# Reshaping a nanobody interface on ribosomal protein uL11

The target is the bacterial large ribosomal subunit protein uL11: MAKHIIAVRRLILNAGKATPAYPVGPILGTYGINLGIFVKDYNAQTAALAGYEVPVEVTIYTDRSFTMRVLQPTVASLLRHAAGIKKGASEPGRQKAGRITREQLRHIAERKMAEFSVIDLAGAEKVVAGTASSMGIEITN

The starting nanobody, numbered sequentially along its chain: QVQLQESGGGLVQAGGSLRLSCAVSGIAVSLLNFYWYRQAPGKQRELVAIINKAGRTKYADSAKGRFTISRDNTKNTVYLQMDNLKPEDTAVYYCNAELYVLEYWGQGTQVTVSS

Structure prediction before any mutation:
């Protein structure tokens, strides 16, 4: 019998630092795939991206094999890096967590233009600005 | 070391065509998202065209219908075909490659469109 997809799962992991623990184990462990192979491959593919949160899309097949597609870092981690912070504010609007310029915001939006789902730059800028606001990151000129 | 080298710029009459090349060494172009940018004197750098690693393309409004970005995996080179050139297309054109968050830039090539 040819193998078929039984699940497609998306995880957000710290680049280069995946382990079989949470969230990998609880999410992927139920499918019976080799978690050791998964974490080794993810960490190898993301080794150069240390400091970013990098999503991965895992396609799981009936024979318990899997493939993975490493995605672009999250907008949130791109913003944290640009603002020079490790985490966003715990309570956005109460205290600013960091600052980026409009040029930095536009650059992040330009990177997101490579994604199939992004229609135009104006829309991408709105999404990035909204994420910055939710993280308590101030946009300056 | 990943390096990008632009070529193909020059002086051209309005209505003419140029083909820019971005030769890549150190990594296969099939692994990268590619961007063409341009910057005219006194203006901000602007995005012109994108080809992602899956081969999908997008263009700035100013480039749509006139410019075509393409990739040749065998020659490890990305191109920007520029047709029906206008004086306002005069700028330094830069190729930019992205491997996730890592960015590589060429030094740029001058395009000058005379009326």
């Amino acid at each position: 019998m040819a193998k078929h997809i039984i699940a497609v799962r998306r995880l957000i992991l710290n680049a280069g630092k995946a382990t079989p623990a949470y969230p990998v184990g609880p999410i992927l462990g139920t499918y019976g795939i080799n978690l050791g192979i998964f974490v080794k491959d993810y960490n190898a593919q993301t080794a150069a991206l240390a400091g970013y949160e990098v999503p991965v899309e895992v396609t799981i097949y009936t024979d318990r094999s899997f493939t993975m597609r490493v995605l672009q870092p999250t907008v949130a981690s791109l913003l944290r890096h640009a603002a020079g912070i490790k985490k966003g504010a715990s309570e956005p609007g109460r205290q600013k967590a960091g600052r980026i310029t409009r040029e930095q915001l536009r650059h992040i939006a330009e990177r997101k233009m490579a994604e199939f789902s992004v229609i135009d730059l104006a829309g991408a800028e709105k999404v990035v600005a909204g994420t910055a606001s939710s993280m308590g990151i101030e946009i300056t000129n | 070391q990943v390096q990008l080298q632009e070529s193909g710029g020059g002086l051209v009459q309005a209505g003419g065509s140029l083909r820019l090349s971005c030769a890549v060494s150190g990594i296969a172009v099939s692994l990268l998202n590619f961007y063409w940018y341009r910057q005219a004197p006194g203006k901000q750098r602007e995005l012109v065209a994108i080809i992602n690693k899956a081969g999908r393309t997008k263009y700035a409004d100013s480039a749509k219908g006139r410019f075509t970005i393409s990739r040749d995996n065998t020659k490890n080179t990305v191109y920007l075909q520029m047709d029906n050139l206008k004086p306002e297309d005069t700028a330094v054109y830069y190729c930019n490659a992205e491997l996730y968050v890592l960015e590589y830039w060429g030094q740029g090539t001058q395009v000058t469109v005379s009326s």

Every structure and every effect on binding described here comes from computation, not from experiment.

## Around target A114, V70 and R69

Step 1 makes N33Y + E98D. Binder N33, in CDR1, rests against target A114, while E98, in CDR3, hydrogen-bonds to target Q72. Predicted affinity falls sharply, and the variant cannot be placed on the target with confidence. A bulky tyrosine may crowd the interface, or the shorter aspartate may fall short of its partner, but the pair does not reveal which matters.

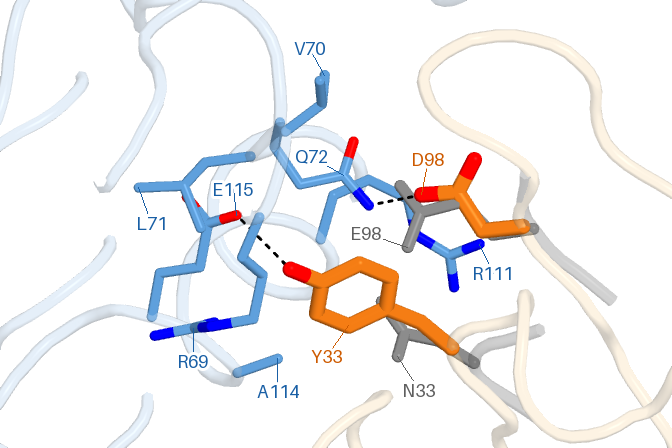
N33Y + E98D near target Q72, R111 and A114, with old side chains in gray, new ones in orange and target residues in blue. Each close-up shows one of several predicted models, with close polar atoms joined by dashes; the description keeps to bonds found in a majority of the models.

Step 2 tries A54E + L102T. A54, in CDR2, has no consistent target contact, and L102, in CDR3, only grazes target A48. The predicted effect is positive, and this variant becomes the parent sequence, the best so far and the base for further substitutions. E54 forms a salt bridge with target R69, while T102 makes no lasting contact. The new charge pair is a plausible explanation, though neither substitution is tested alone.

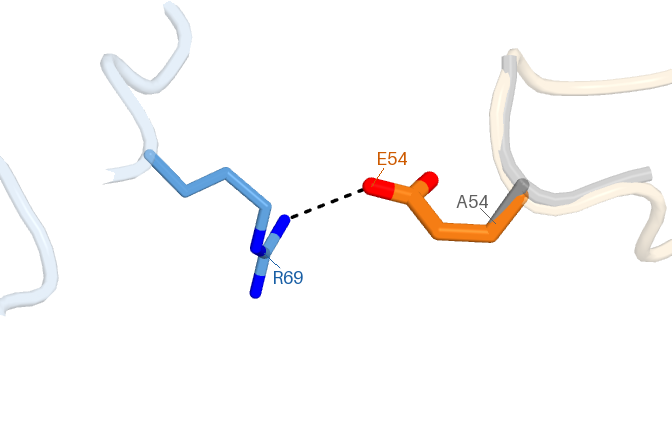
A54E beside target R69.

Step 3 combines N33L + Y100V. N33 lies against target A114, and the CDR3 ring of Y100 covers target L49 and V70. The pair is predicted to impair binding severely, with no reliable pose emerging, so the parent sequence stays. Valine may be too small to cover that hydrophobic patch, and leucine may fit poorly where a small polar residue sat.

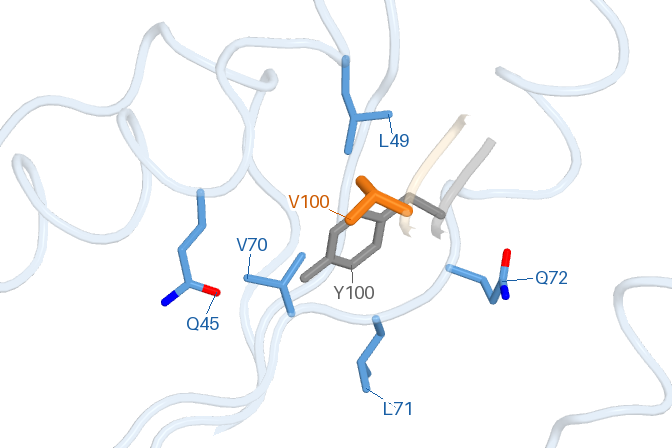
Y100V, overlaid on the parent pose, with target L49, V70 and L71.

In step 4, R56W + Y100W replaces a CDR2 arginine lying against target F116 and the tyrosine over target L49 and V70. Predicted affinity falls, and neither substitution is kept. W56 settles against target S117, while W100 keeps the tyrosine's partners. Binder Y35 loses its hydrogen bond to the target R111 backbone, and binder K58 trades backbone bonds at target M113 and E115 for bonds at S117 and I119. The larger rings may be nudging the interface out of alignment.

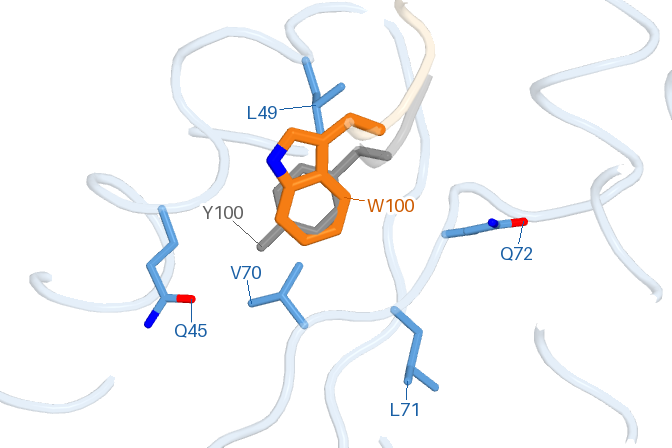
Y100W with target L49, V70 and L71.

Step 5 introduces K53R + E98S. K53, in CDR2, just brushes target V70, and E98 hydrogen-bonds to target Q72. Predicted affinity rises, and both substitutions join the parent sequence. R53 hydrogen-bonds to the target V70 backbone despite nearing the like-charged R69, whereas S98 only skims target Q72 and R111.

Elsewhere, binder E54 now leans on target R69 and Y100 reaches target L71, although R56 leaves target F116 and K58 loses its bond to target E115. Arginine's reach and hydrogen-bond donors may anchor this edge, but serine could also contribute.

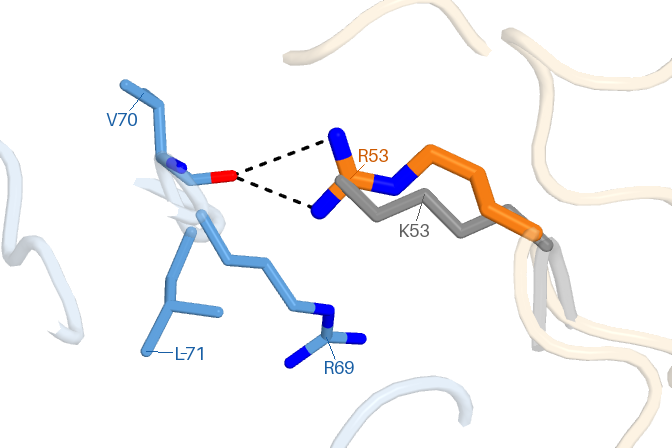
K53R with target R69, V70 and L71.

## The E110–A114 helix face and the hydrophobic patches

Step 6 tests Y35D + I50N. Y35, in CDR1, lies against target R111 and hydrogen-bonds to its backbone, while I50, in CDR2, covers target M113 and A114. The predicted effect is strongly negative, and no dependable pose is found. Both substitutions, which are discarded, put small polar groups in place of substantial packing surfaces, probably leaving the helix poorly covered.

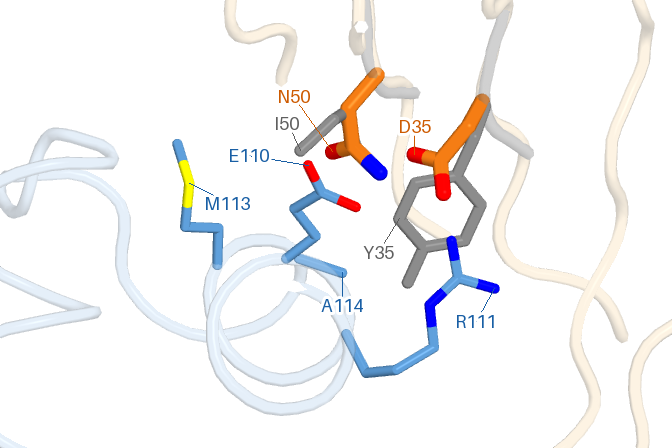
Y35D + I50N, overlaid on the parent pose, with target E110, R111, M113 and A114.

Step 7 makes K58I + Y100F. K58, in CDR2, rests on target M113 and hydrogen-bonds to the backbone of M113 and F116. Y100 covers target L49, V70 and L71. Predicted affinity is essentially unchanged, and the parent sequence is retained. I58 keeps the M113 packing without the hydrogen bonds, and F100 keeps the tyrosine's partners. The ring at position 100 seems to matter more than its hydroxyl.

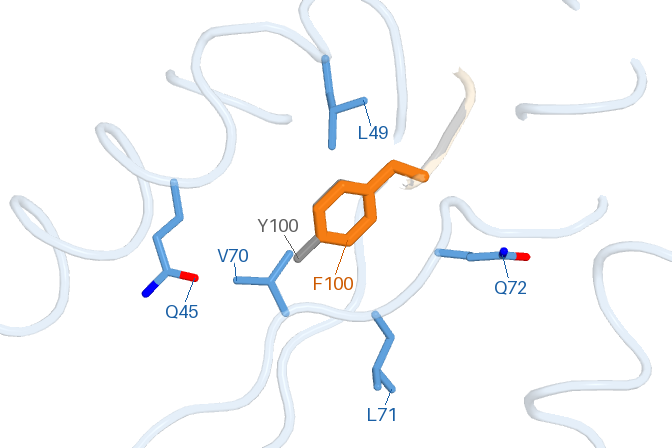
Y100F with target L49, V70 and L71.

Step 8 enlarges two rings through Y35W + Y100W. Y35 engages target R111, and Y100 sits on the target's L49, V70 and L71 patch. This combination is predicted to impair binding and is dropped. W35 spreads across target E110, R111 and A114, shifting its backbone hydrogen bond to E110. W100 loses target L71, and binder R53 is no longer close to target R69. Broader contact at position 35 need not mean a better fit, though either tryptophan could be responsible.

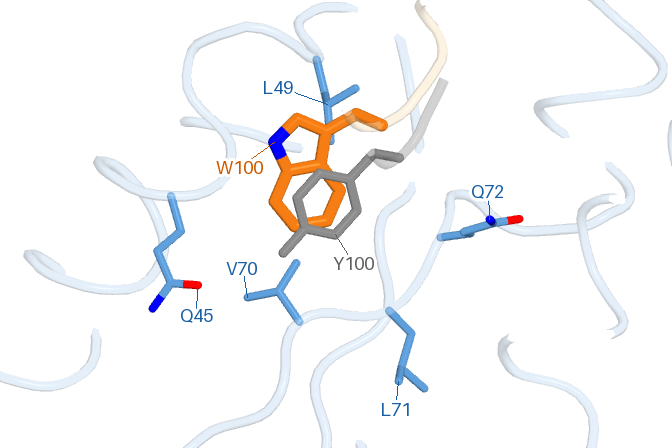
Y100W near target Q45, L49, V70 and L71.

Step 9 takes K58I alone, removing the lysine that lies on target M113 and bonds to the M113 and F116 backbone. The predicted effect is neutral, so the parent sequence keeps lysine. I58 still touches M113, and binder R56 gains a hydrogen bond to the target A114 backbone. Hydrophobic packing and this new bond may offset the lost ones. The result also suggests that Y100F was roughly neutral in step 7.

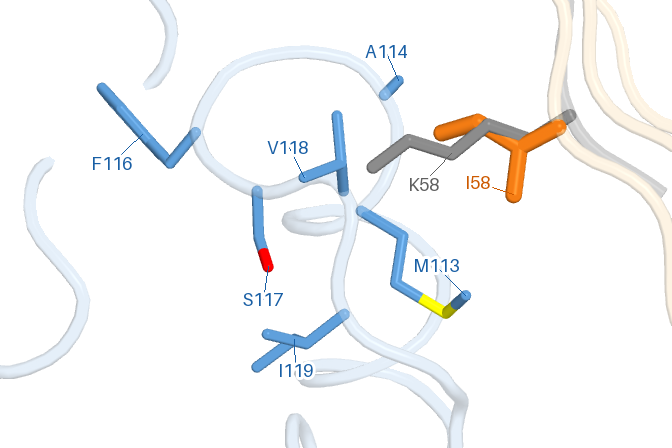
K58I with target M113, A114 and F116.

Step 10 pairs Y35D + E54Y. Y35 holds target R111 through packing and a backbone hydrogen bond, and E54 lies along target R69 in a salt bridge. Predicted affinity falls steeply, leaving no trustworthy pose, and the pair is set aside. Tyrosine cannot reproduce the charge pair, and aspartate lacks the ring that covered R111. Y35D has now accompanied a large drop with different partners, which casts suspicion on it without isolating it.

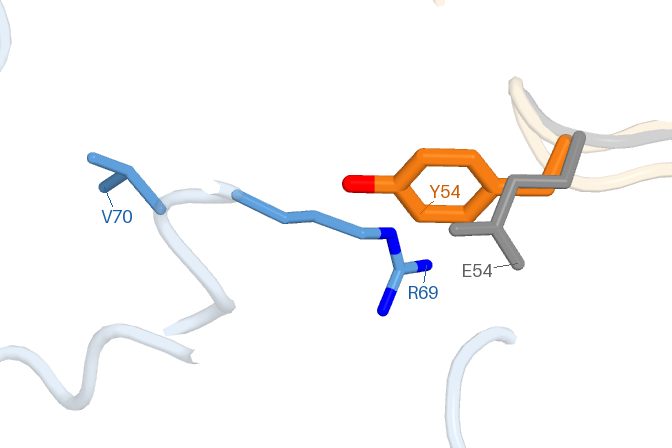
E54Y, overlaid on the parent pose, with target R69 and V70.

Step 11 applies N52Y + K58V, both in CDR2. N52 touches target A114 and hydrogen-bonds to its backbone, while K58 engages target M113 and F116. The predicted effect is markedly negative, and the parent sequence stands. The pose shifts: binder Y52 lies on target M113 and A114 and bonds to the E110 backbone, while V58 retains only M113 packing.

New contacts appear, including a bond from binder R56 to the target M113 backbone. However, binder N33 leaves target A114, and the hydrogen bonds from Y35 to target R111 and from framework Q44 to target R106 break. Since position 58 tolerates isoleucine, the bulky tyrosine is the likelier cause, although valine is untested alone.

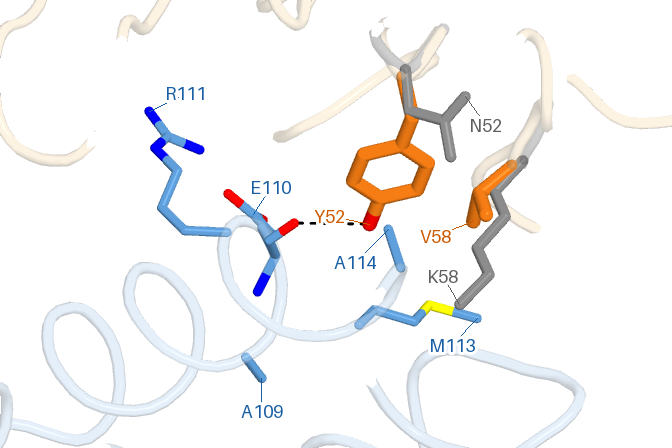
N52Y + K58V with target E110, M113 and A114, the parent binder overlaid on the variant's pose.

Step 12 isolates Y100W, replacing the tyrosine over target L49, V70 and L71. Predicted affinity falls, so tyrosine stays. W100 touches the same residues, and the contacts alone do not explain the loss. The larger indole may simply fit less well, which would agree with steps 4 and 8.

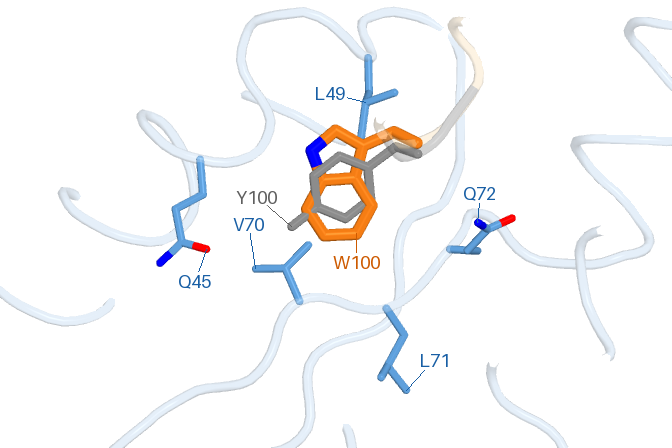
Y100W with target L49, V70, L71 and Q72.

## The R69 strand and the CDR1 side

Step 13 makes R53Y + R56F. Both binder arginines sit near the positive target R69, and R53 also hydrogen-bonds to the target V70 backbone. The pair is predicted to impair binding greatly and is not adopted. Y53 lies against R69 and hydrogen-bonds to it, while F56 finds no regular partner. Any relief of charge repulsion seems outweighed, perhaps by loss of the V70 bond.

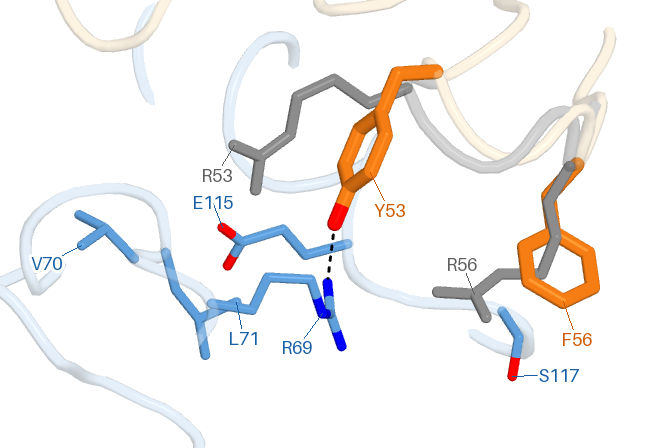
R53Y + R56F with target R69, V70, E115 and S117.

Step 14 tries N33E + K58R. N33 touches target A114, and K58 combines M113 packing with bonds to the target backbone. Here the predicted effect is negative, leaving the parent sequence in place. E33 gives up A114 for a hydrogen bond to target Q72, and R58 rests on target F116 without the lysine's contacts. Binder E103, in CDR3, also stops leaning on target R111. Looser coverage of the helix may explain the decline.

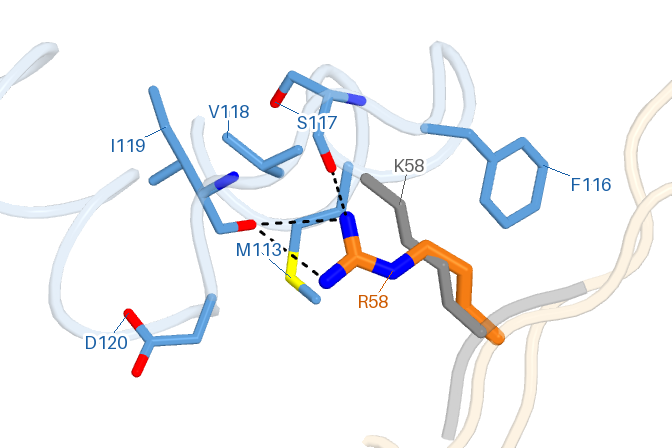
K58R with target M113, F116 and V118.

Step 15 combines N33K + R53Y, altering the residue beside target A114 and the arginine bonded to the target V70 backbone. Predicted affinity falls by a wide margin, and the variant is discarded. The nanobody adopts a different pose, in which K33 forms a salt bridge with target E110 and Y53 stacks against and hydrogen-bonds to target R111. These attractive-looking contacts apparently do not make up for the original arrangement.

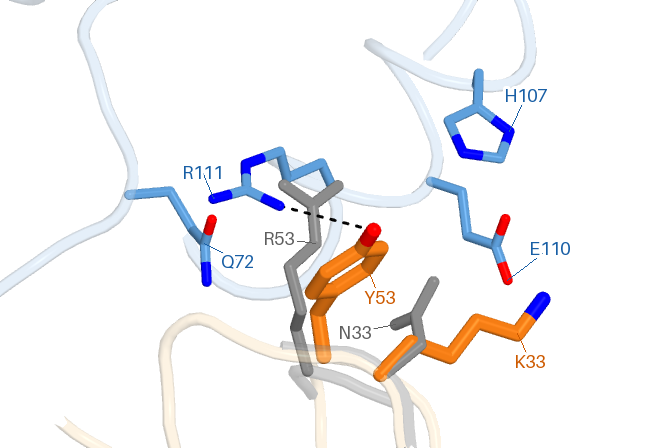
N33K + R53Y with target H107, E110 and R111, the parent binder overlaid on the variant's pose.

Step 16 makes S30T at a CDR1 position with no persistent target contact. The substitution is predicted to improve binding and enters the parent sequence. T30 has no persistent contact either, and binder E54 loses its packing against target R69 while keeping the salt bridge. The contacts do not account for the gain, though threonine's branched side chain might steady the loop.

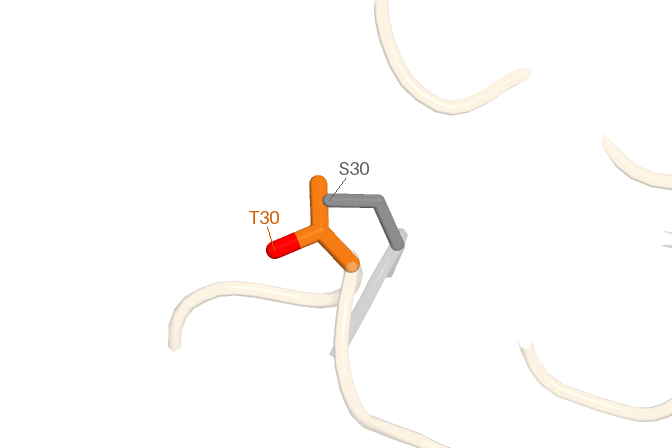
S30T, with no target residue near enough to be drawn.

Step 17 tests R53Y alone, replacing the arginine that sits near target R69 and bonds to the target V70 backbone. The predicted effect is heavily negative, so arginine remains. Y53 hydrogen-bonds to R69 and touches target Q72, but the V70 bond disappears. This substitution could by itself account for the large drops in steps 13 and 15, and arginine's backbone bond appears worth the nearby like charge.

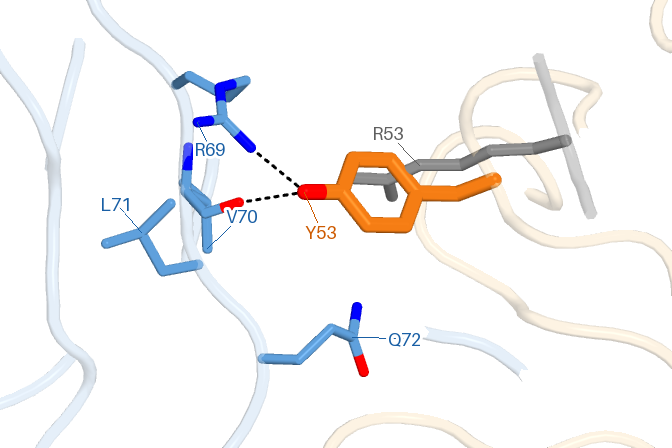
R53Y with target R69, V70 and Q72.

Step 18 makes Y35K + Y100K, replacing the tyrosines on target R111 and on target L49, V70 and L71. Predicted affinity falls drastically, with no credible pose, and neither substitution is kept. Lysine at position 35 would bring positive charge toward R111, and at position 100 it would set a charge against hydrophobic side chains. Either mismatch could contribute.

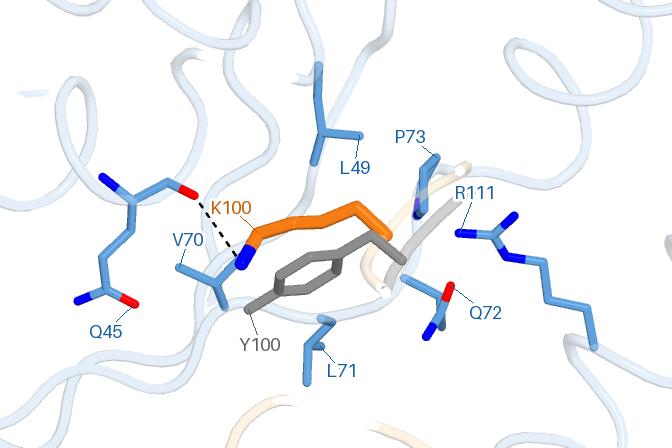
Y100K with target L49, V70, L71 and P73.

## The whole interface

The best design is the parent sequence from step 16, carrying S30T + K53R + A54E + E98S + L102T. Its predicted affinity is far above that of the starting nanobody, and its modelled interface is moderately confident.

Its sequence is: QVQLQESGGGLVQAGGSLRLSCAVSGIAVTLLNFYWYRQAPGKQRELVAIINREGRTKYADSAKGRFTISRDNTKNTVYLQMDNLKPEDTAVYYCNASLYVTEYWGQGTQVTVSS

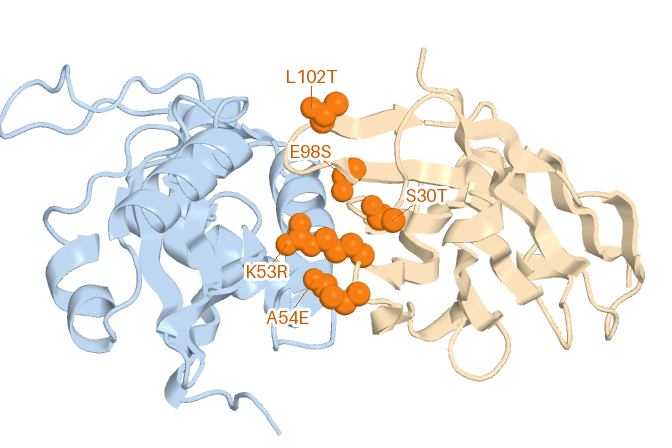
The final complex, with the target in pale blue, the binder in pale orange and side chains that differ from the start as orange spheres.

The predictions favor close coverage of the target's E110–A114 helix face: binder Y35 on R111, hydrophobic I50 over M113 and A114, and small polar N33 and N52 beside A114. These positions are only changed in pairs, but every such variant fares worse. Position 58, on target M113, accepts lysine or isoleucine. Binder Y37, Q44, L47, N96 and E103 add contacts to target R106, H107, E110, R111 and M113, though their importance is untested.

On the target's L49, V70 and L71 patch, the predictions favor tyrosine or phenylalanine at binder position 100, with the untested V101 covering target L49, Y52 and P73. Along the neighboring strand they favor arginine at binder position 53, reaching the V70 backbone, and probably glutamate at 54, pairing with R69. Threonine is preferred to serine at position 30 for reasons the contacts do not show.

The clearest things to avoid are tryptophan at 100 and tyrosine at 53. The paired substitutions also argue against putting charges in place of the tyrosines at 35 and 100, or adding bulk beside target A114.